# Tuning a minibinder against a sigma factor-like helix-turn-helix protein

The starting design was a 93-residue minibinder that laid its first and third helices against a sigma factor-like helix-turn-helix DNA-binding protein from Actinomycetes. Nothing here was measured: every structure and every effect on binding is a computed prediction.

Target sequence (possibly a single domain): MEAHHDSNPLDRVHINDVLERLSTPHREVLTLRAWGLNEEEMAETLHLPVGTVRSRLHRARRCFQEAWYPSAA

Starting binder: EEEEEEEEEEKIKKKIDYLLFIIIPSINAFKHLLSKEEIKKMLEKGEKALERFKTASPKDYKKVLILAKAIFNALKNLIIKKLKERSKKKKKQ

This is the structural model for those sequences.
């Protein structure tokens, strides 16, 4: 579902927290991906061009990773 | 034979666990499309299913899986409907 997801209970709490920090469009594409939709199905569901979905999903994953592994020293 | 049954039960248990887990993130991701009443009803259904799962014996897992799938599919279909409505409003504007 999300990158490196493994059903760890602590990860599930963290997953929800990270998702709350993302923009609405980013949460939408990550959620549809978690449902198992491919990019074409996501595009149909969101009524967006496939290219828009593809780039948004790429950015959403990057934002998720950055929130998941914060580099705050 | 007994070993295979335990493996099937564990697979069903993991499926239930995932379906019930994904409900809350799905609601949160699309809450701007959902009414407060729709959110409340879906959260209540998810909570009741989770309690049913926690108290279920393994022989009841198939029944709990059917319930979890029904709740998830109802939520999925509601969100898809709302996304279609959102798309039609944007087209009009």
């Amino acid at each position: 579902m999300e990158a490196h997801h493994d059903s760890n209970p602590l990860d599930r709490v963290h997953i929800n927290d990270v998702l709350e920090r993302l923009s609405t469009p980013h949460r939408e594409v990550l959620t549809l991906r978690a449902w198992g939709l491919n990019e074409e199905e996501m595009a149909e569901t969101l009524h967006l061009p496939v290219g828009t979905v593809r780039s948004r999903l790429h950015r959403a994953r990057r934002c998720f990773q950055e929130a998941w592994y914060p580099s705050a020293a | 034979e007994e070993e295979e049954e335990e493996e099937e039960e564990e697979k069903i248990k993991k499926k239930i666990d995932y379906l019930l887990f994904i409900i809350i993130p799905s609601i949160n991701a699309f809450k701007h499309l959902l009414s407060k009443e729709e959110i409340k009803k879906m959260l209540e259904k998810g909570e009741k299913a989770l309690e049913r799962f926690k108290t279920a014996s393994p022989k009841d897992y198939k029944k709990v899986l059917i319930l979890a799938k029904a709740i998830f599919n109802a939520l999925k279909n509601l969100i898809i409907k709302k996304l279609k409505e959102r798309s039609k409003k944007k087209k009009k504007q």

Binder helix 1 ran from target R12 and I15 across to E28, T31 and L32. Helix 3 rested on target W35 and continued to T45, L46 and H47. Each mutant was built on, and compared with, the parent sequence, meaning the best design up to that point.

## K76T/K84R

Binder K76 packed against target W35, while K84 grazed target H47. With both mutations, the complex was predicted to be about as stable as before, so the parent stayed. T76 still reached W35, and R84 found no steady partner. Neither lysine seemed essential.

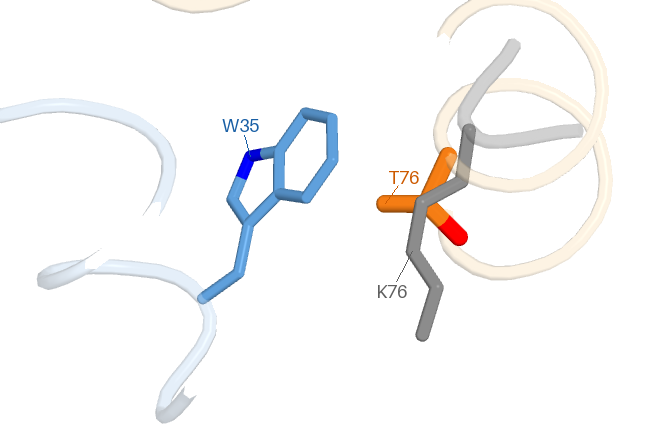
K76T beside target W35, with the old side chain gray, the new one orange and target residues blue. Only one of the repeated predictions is pictured each time, with dashes for its possible hydrogen bonds; the description keeps to bonds found in a majority of the models.

## F21K/I79V/R86E

Binder F21 lay on target R12 and I15, I79 touched target W35, and R86 formed a salt bridge with target E28. This mutant was predicted to bind far more loosely than the parent. No reliable pose emerged, but charge repulsion is a plausible cause: the mutations put a lysine near R12 and a glutamate near E28.

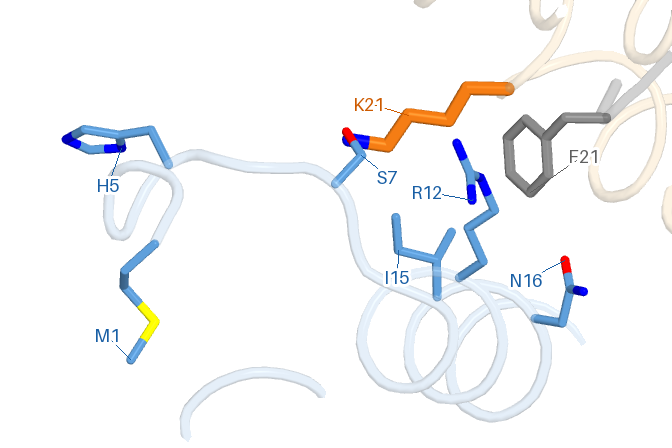
F21K with target residues including R12, I15 and N16.

## F30W/H32F

Binder F30 nestled against target E28, T31 and L32, and binder H32 brushed target T24. Together, the mutations badly hurt predicted binding. The mutant could not be placed with confidence. Tryptophan may have been too bulky for the site, though H32F could also have contributed.

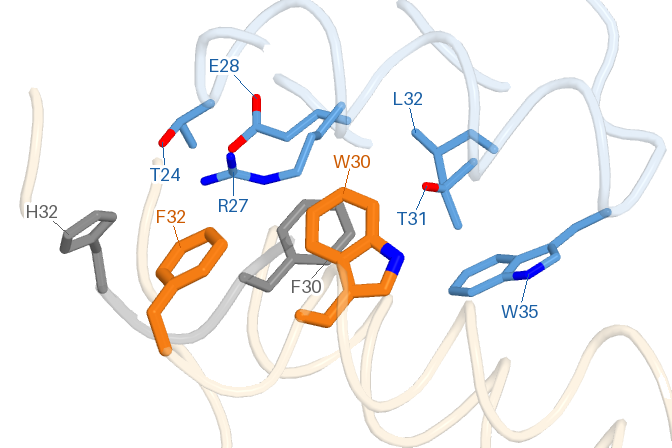
F30W and H32F with target T24, E28, T31 and L32.

## I22L/F72K/I79V

Binder I22 only skimmed target A34, whereas F72 and I79 both leaned on target W35. This mutant was predicted to bind less favorably than the parent. All three replacements kept those partners, but binder Y18 lost its hydrogen bond to the A34 backbone. Lysine and the smaller valine probably gave the indole of W35 poorer hydrophobic cover.

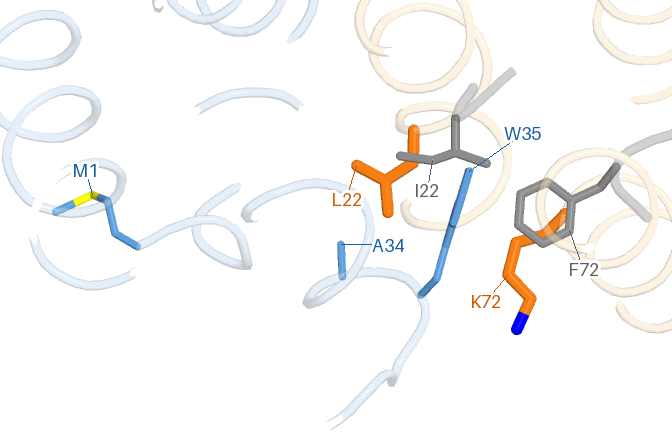
F72K and I22L near target A34 and W35.

## H32Y/S87K

Binder H32 had marginal contact with target T24, and S87 sat against target H47. With these mutations, the modelled complex became less stable. Y32 packed against T24 and hydrogen-bonded to target E28, and K87 stayed on H47. However, binder R86 lost its salt bridge to E28, which may have outweighed the gains.

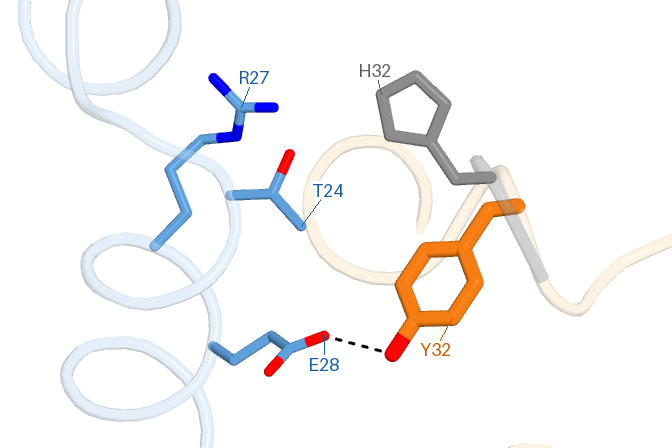
H32Y beside target T24, R27 and E28.

## F30Y/F72Y/S87N

Binder F30 contacted target E28, T31 and L32, F72 contacted target W35, and S87 met target H47. The prediction was for much looser binding than the parent's.

Each new residue made hydrogen bonds to the target: Y30 to T31, Y72 to W35, and N87 to the backbone of T45 and L46. But Y30 left L32, and binder A29 came off T31. Polar groups must shed water to enter an interface, and these bonds may not have repaid that cost or the disturbed packing.

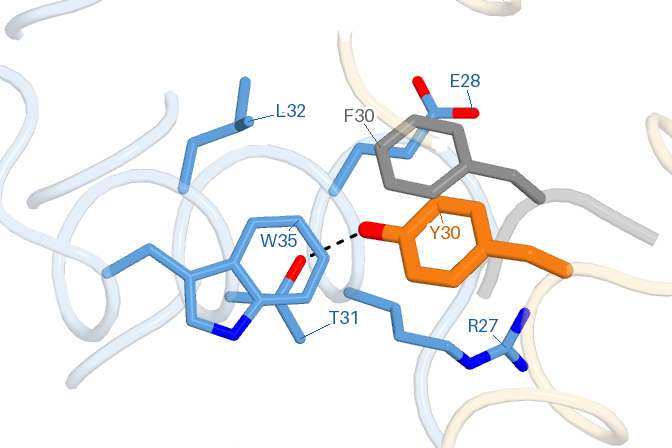
F30Y among target E28, T31, L32 and W35.

## I22L/I80R

Binder I22 was just within reach of target A34, as I80 was of target W35 and T45. The pair improved predicted binding, and this mutant became the parent sequence.

L22 now packed properly against A34, while R80 only brushed target W35, L37 and T45. Leucine's different branching may have improved the fit, but I22L had also appeared in an unsuccessful mutant without making that contact, so neither mutation can take sole credit.

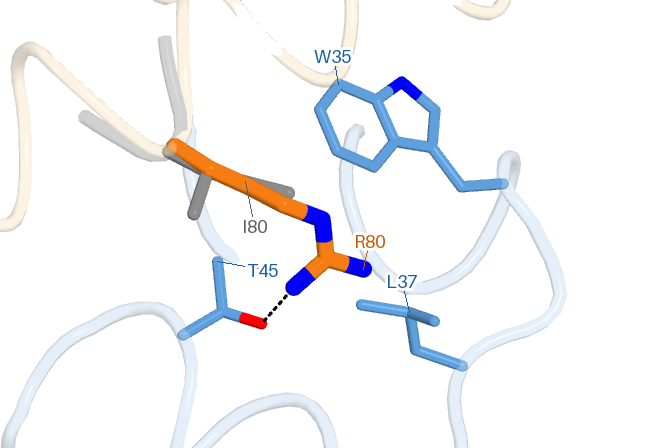
I80R near target W35, L37 and T45.

## F21M/R80H/L83M

Binder F21 covered target R12 and I15, R80 lightly touched target W35, L37 and T45, and L83 rested on target T45 and L46. The mutant's computed binding was far less favorable, and the parent was kept. M21 held R12 but lost I15, H80 no longer reached L37, and M83 retained both partners. Flexible methionines may have filled these sites less well.

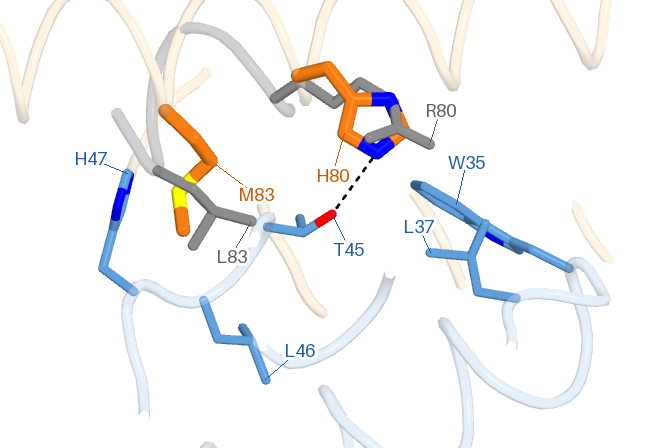
L83M and R80H with target W35, L37, T45, L46 and H47.

## L22I/I79E/L83I

On the target, binder L22 contacted A34, I79 contacted W35, and L83 contacted T45 and L46. Once these mutations were in, the predicted complex was far less stable. There was no trustworthy pose to inspect. Placing a carboxylate against W35 is the chief suspect, although the mutant also undid I22L and reshaped position 83.

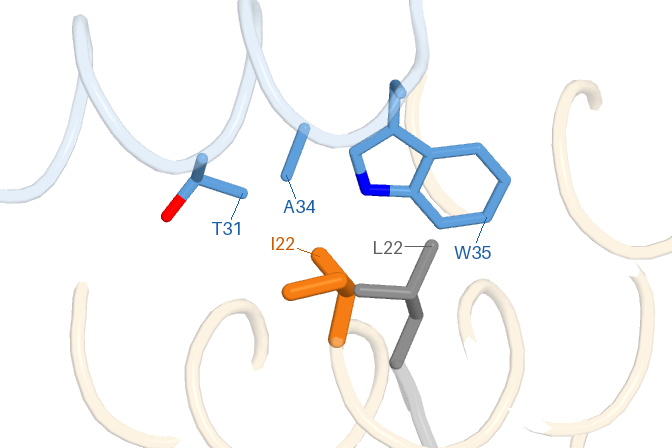
L22I near target T31, A34 and W35.

## F72I/K76W

Binder F72 and K76 both lay against target W35. This mutant was expected to bind much more weakly than the parent. W76 spread across target L32, W35, L37 and T45, but I72 had no stable contact with the target. Broader coverage apparently could not replace the ring at 72, or the tryptophan itself crowded the site.

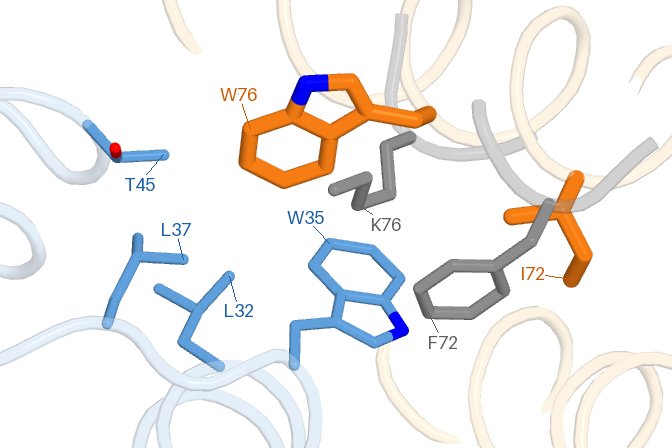
K76W and F72I with target L32, W35, L37 and T45.

## F72W/K76F

The same two binder neighbors of target W35, F72 and K76, were changed again. The combination sharply reduced predicted binding. Both new rings packed against W35, and binder S26 and F30 gained packing there too, so the contacts do not explain the result.

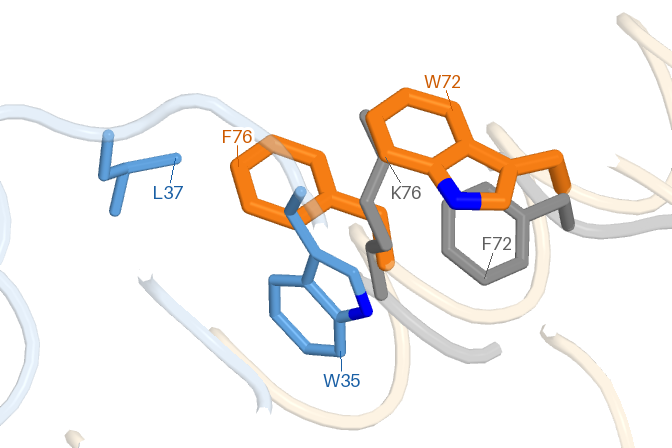
K76F and F72W near target W35 and L37.

## P25N/K84Y/S87A

Binder P25 only grazed target N16, L19 and T31. K84 skimmed target H47, which S87 packed against. The mutant was predicted to bind more favorably, and it took over as parent.

N25 remained loosely engaged, while Y84 and A87 both packed against H47. Binder K31 gained a salt bridge to target E20, and R80 settled onto target T45. Removing a proline may have regularized helix 1, and tyrosine offers histidine a flat surface, but these effects were not tested separately.

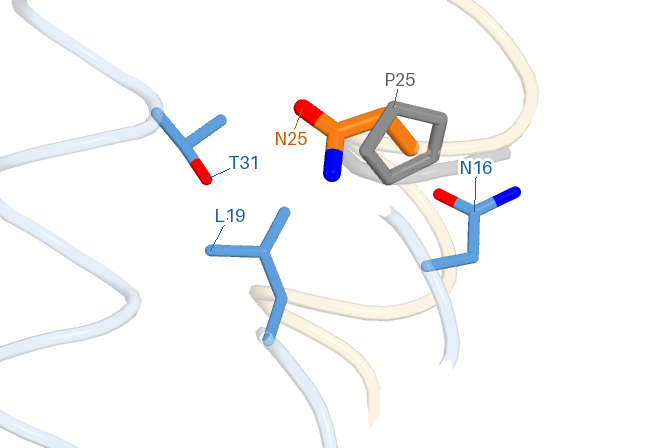
P25N near target N16, L19 and T31.

## D17E/F30H/K76Y

Binder D17 held target R12 through a salt bridge and a backbone hydrogen bond. F30 lay on target E28, T31 and L32, and K76 on target W35. With all three replaced, the modelled complex was much less stable, and its pose was uncertain. The failure fit a pattern: every mutant that replaced F30, or put an aromatic residue at 76, fared much worse.

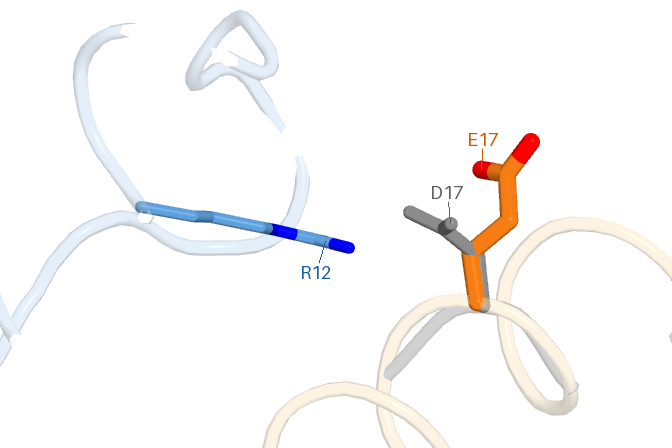
D17E beside target R12, with the mutant laid onto the parent's pose.

## F21Y/S26A/L83V

Binder F21 spanned target R12 and I15, S26 hydrogen-bonded to target W35, and L83 bridged target T45 and L46. Predicted binding came out looser than the parent's.

Y21 kept only R12, A26 could not make the hydrogen bond, and V83 kept only L46. Binder Y18 also lost its bond to target A34, and R80 its packing on T45. These small losses probably added up.

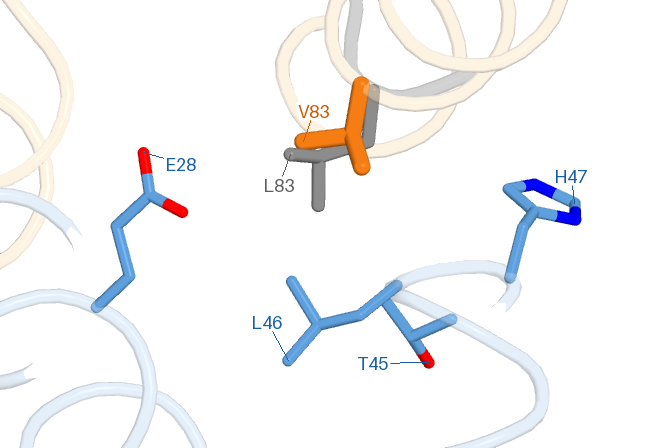
L83V with target E28, T45, L46 and H47.

## F21D/R80L

Binder F21 sat on target R12 and I15, and R80 by now both packed against and hydrogen-bonded to target T45. The mutations hurt computed binding, leaving the parent in place.

D21 formed a salt bridge with R12 but gave up I15. L80 packed against target W35 and T45 without a hydrogen bond, while binder L83 slipped off T45 and Y84 off target H47. Like methionine and tyrosine before it, aspartate missed I15, suggesting that this contact mattered.

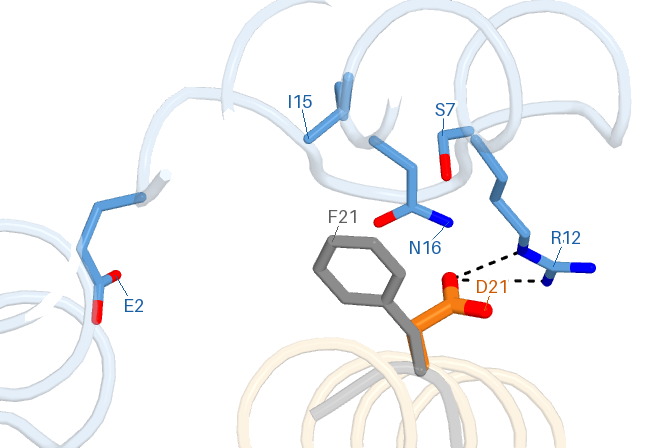
F21D with target residues including R12, I15 and N16.

## E1S/Y18G/N25I

Binder E1 had no steady target contact, Y18 hydrogen-bonded to the backbone of target A34, and N25 hovered near target N16, L19 and T31. This mutant was expected to bind more favorably than the parent, and it became the new parent sequence.

I25 packed against L19, while G18 just grazed target R12 and S1 stayed free. The new hydrophobic contact is the likeliest explanation, though it was not isolated. The Y18 hydrogen bond was evidently dispensable in this combination.

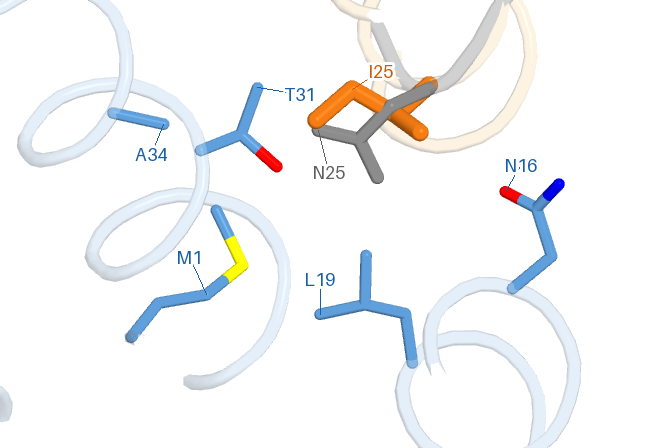
N25I with target N16, L19, T31 and A34.

## The final design and what the target wants

The best design carried E1S/Y18G/I22L/P25I/I80R/K84Y/S87A. It was predicted to bind far better than the start, with a confidently modelled interface.

Final binder: SEEEEEEEEEKIKKKIDGLLFLIIISINAFKHLLSKEEIKKMLEKGEKALERFKTASPKDYKKVLILAKAIFNALKNLIRKKLYERAKKKKKQ

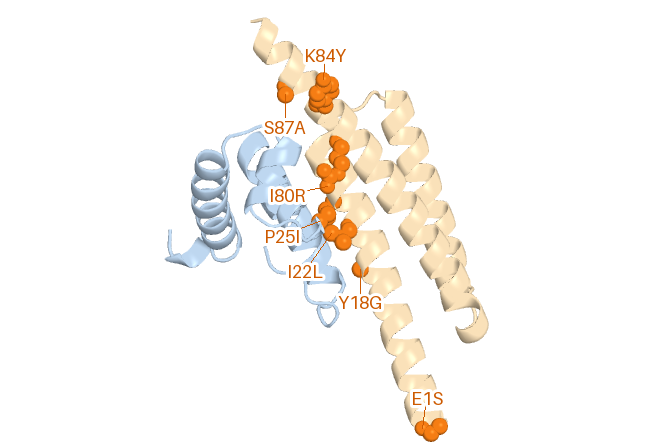
The final complex, with the target pale blue, the binder pale orange and the changed side chains as orange spheres.

On binder helix 1, the predictions favored close hydrophobic packing: F21 on target R12 and I15, L22 on A34, I25 on L19, A29 on R27 and T31, and F30 on E28, T31 and L32. They also favored surrounding target W35 with binder F72, I79, a non-aromatic residue at 76 and a hydrogen-bonding S26. Further along helix 3, the preferred set was R80 on target T45, L83 on T45 and L46, and Y84 with a small A87 on H47.

Complementary charges completed the modelled interface, pairing binder K14, D17, K31 and R86 with target D6, R12, E20 and E28, respectively. Binder H32 added a hydrogen bond to target E28.

The predictions argued against replacing binder F21, F30, F72, I79 or L83, even with similar residues, and against aromatics at 76 or like charges facing each other. Because mutations always came in groups, these are trends rather than verdicts on single residues. Extra hydrogen bonds and salt bridges did not rescue mutants that gave up established packing.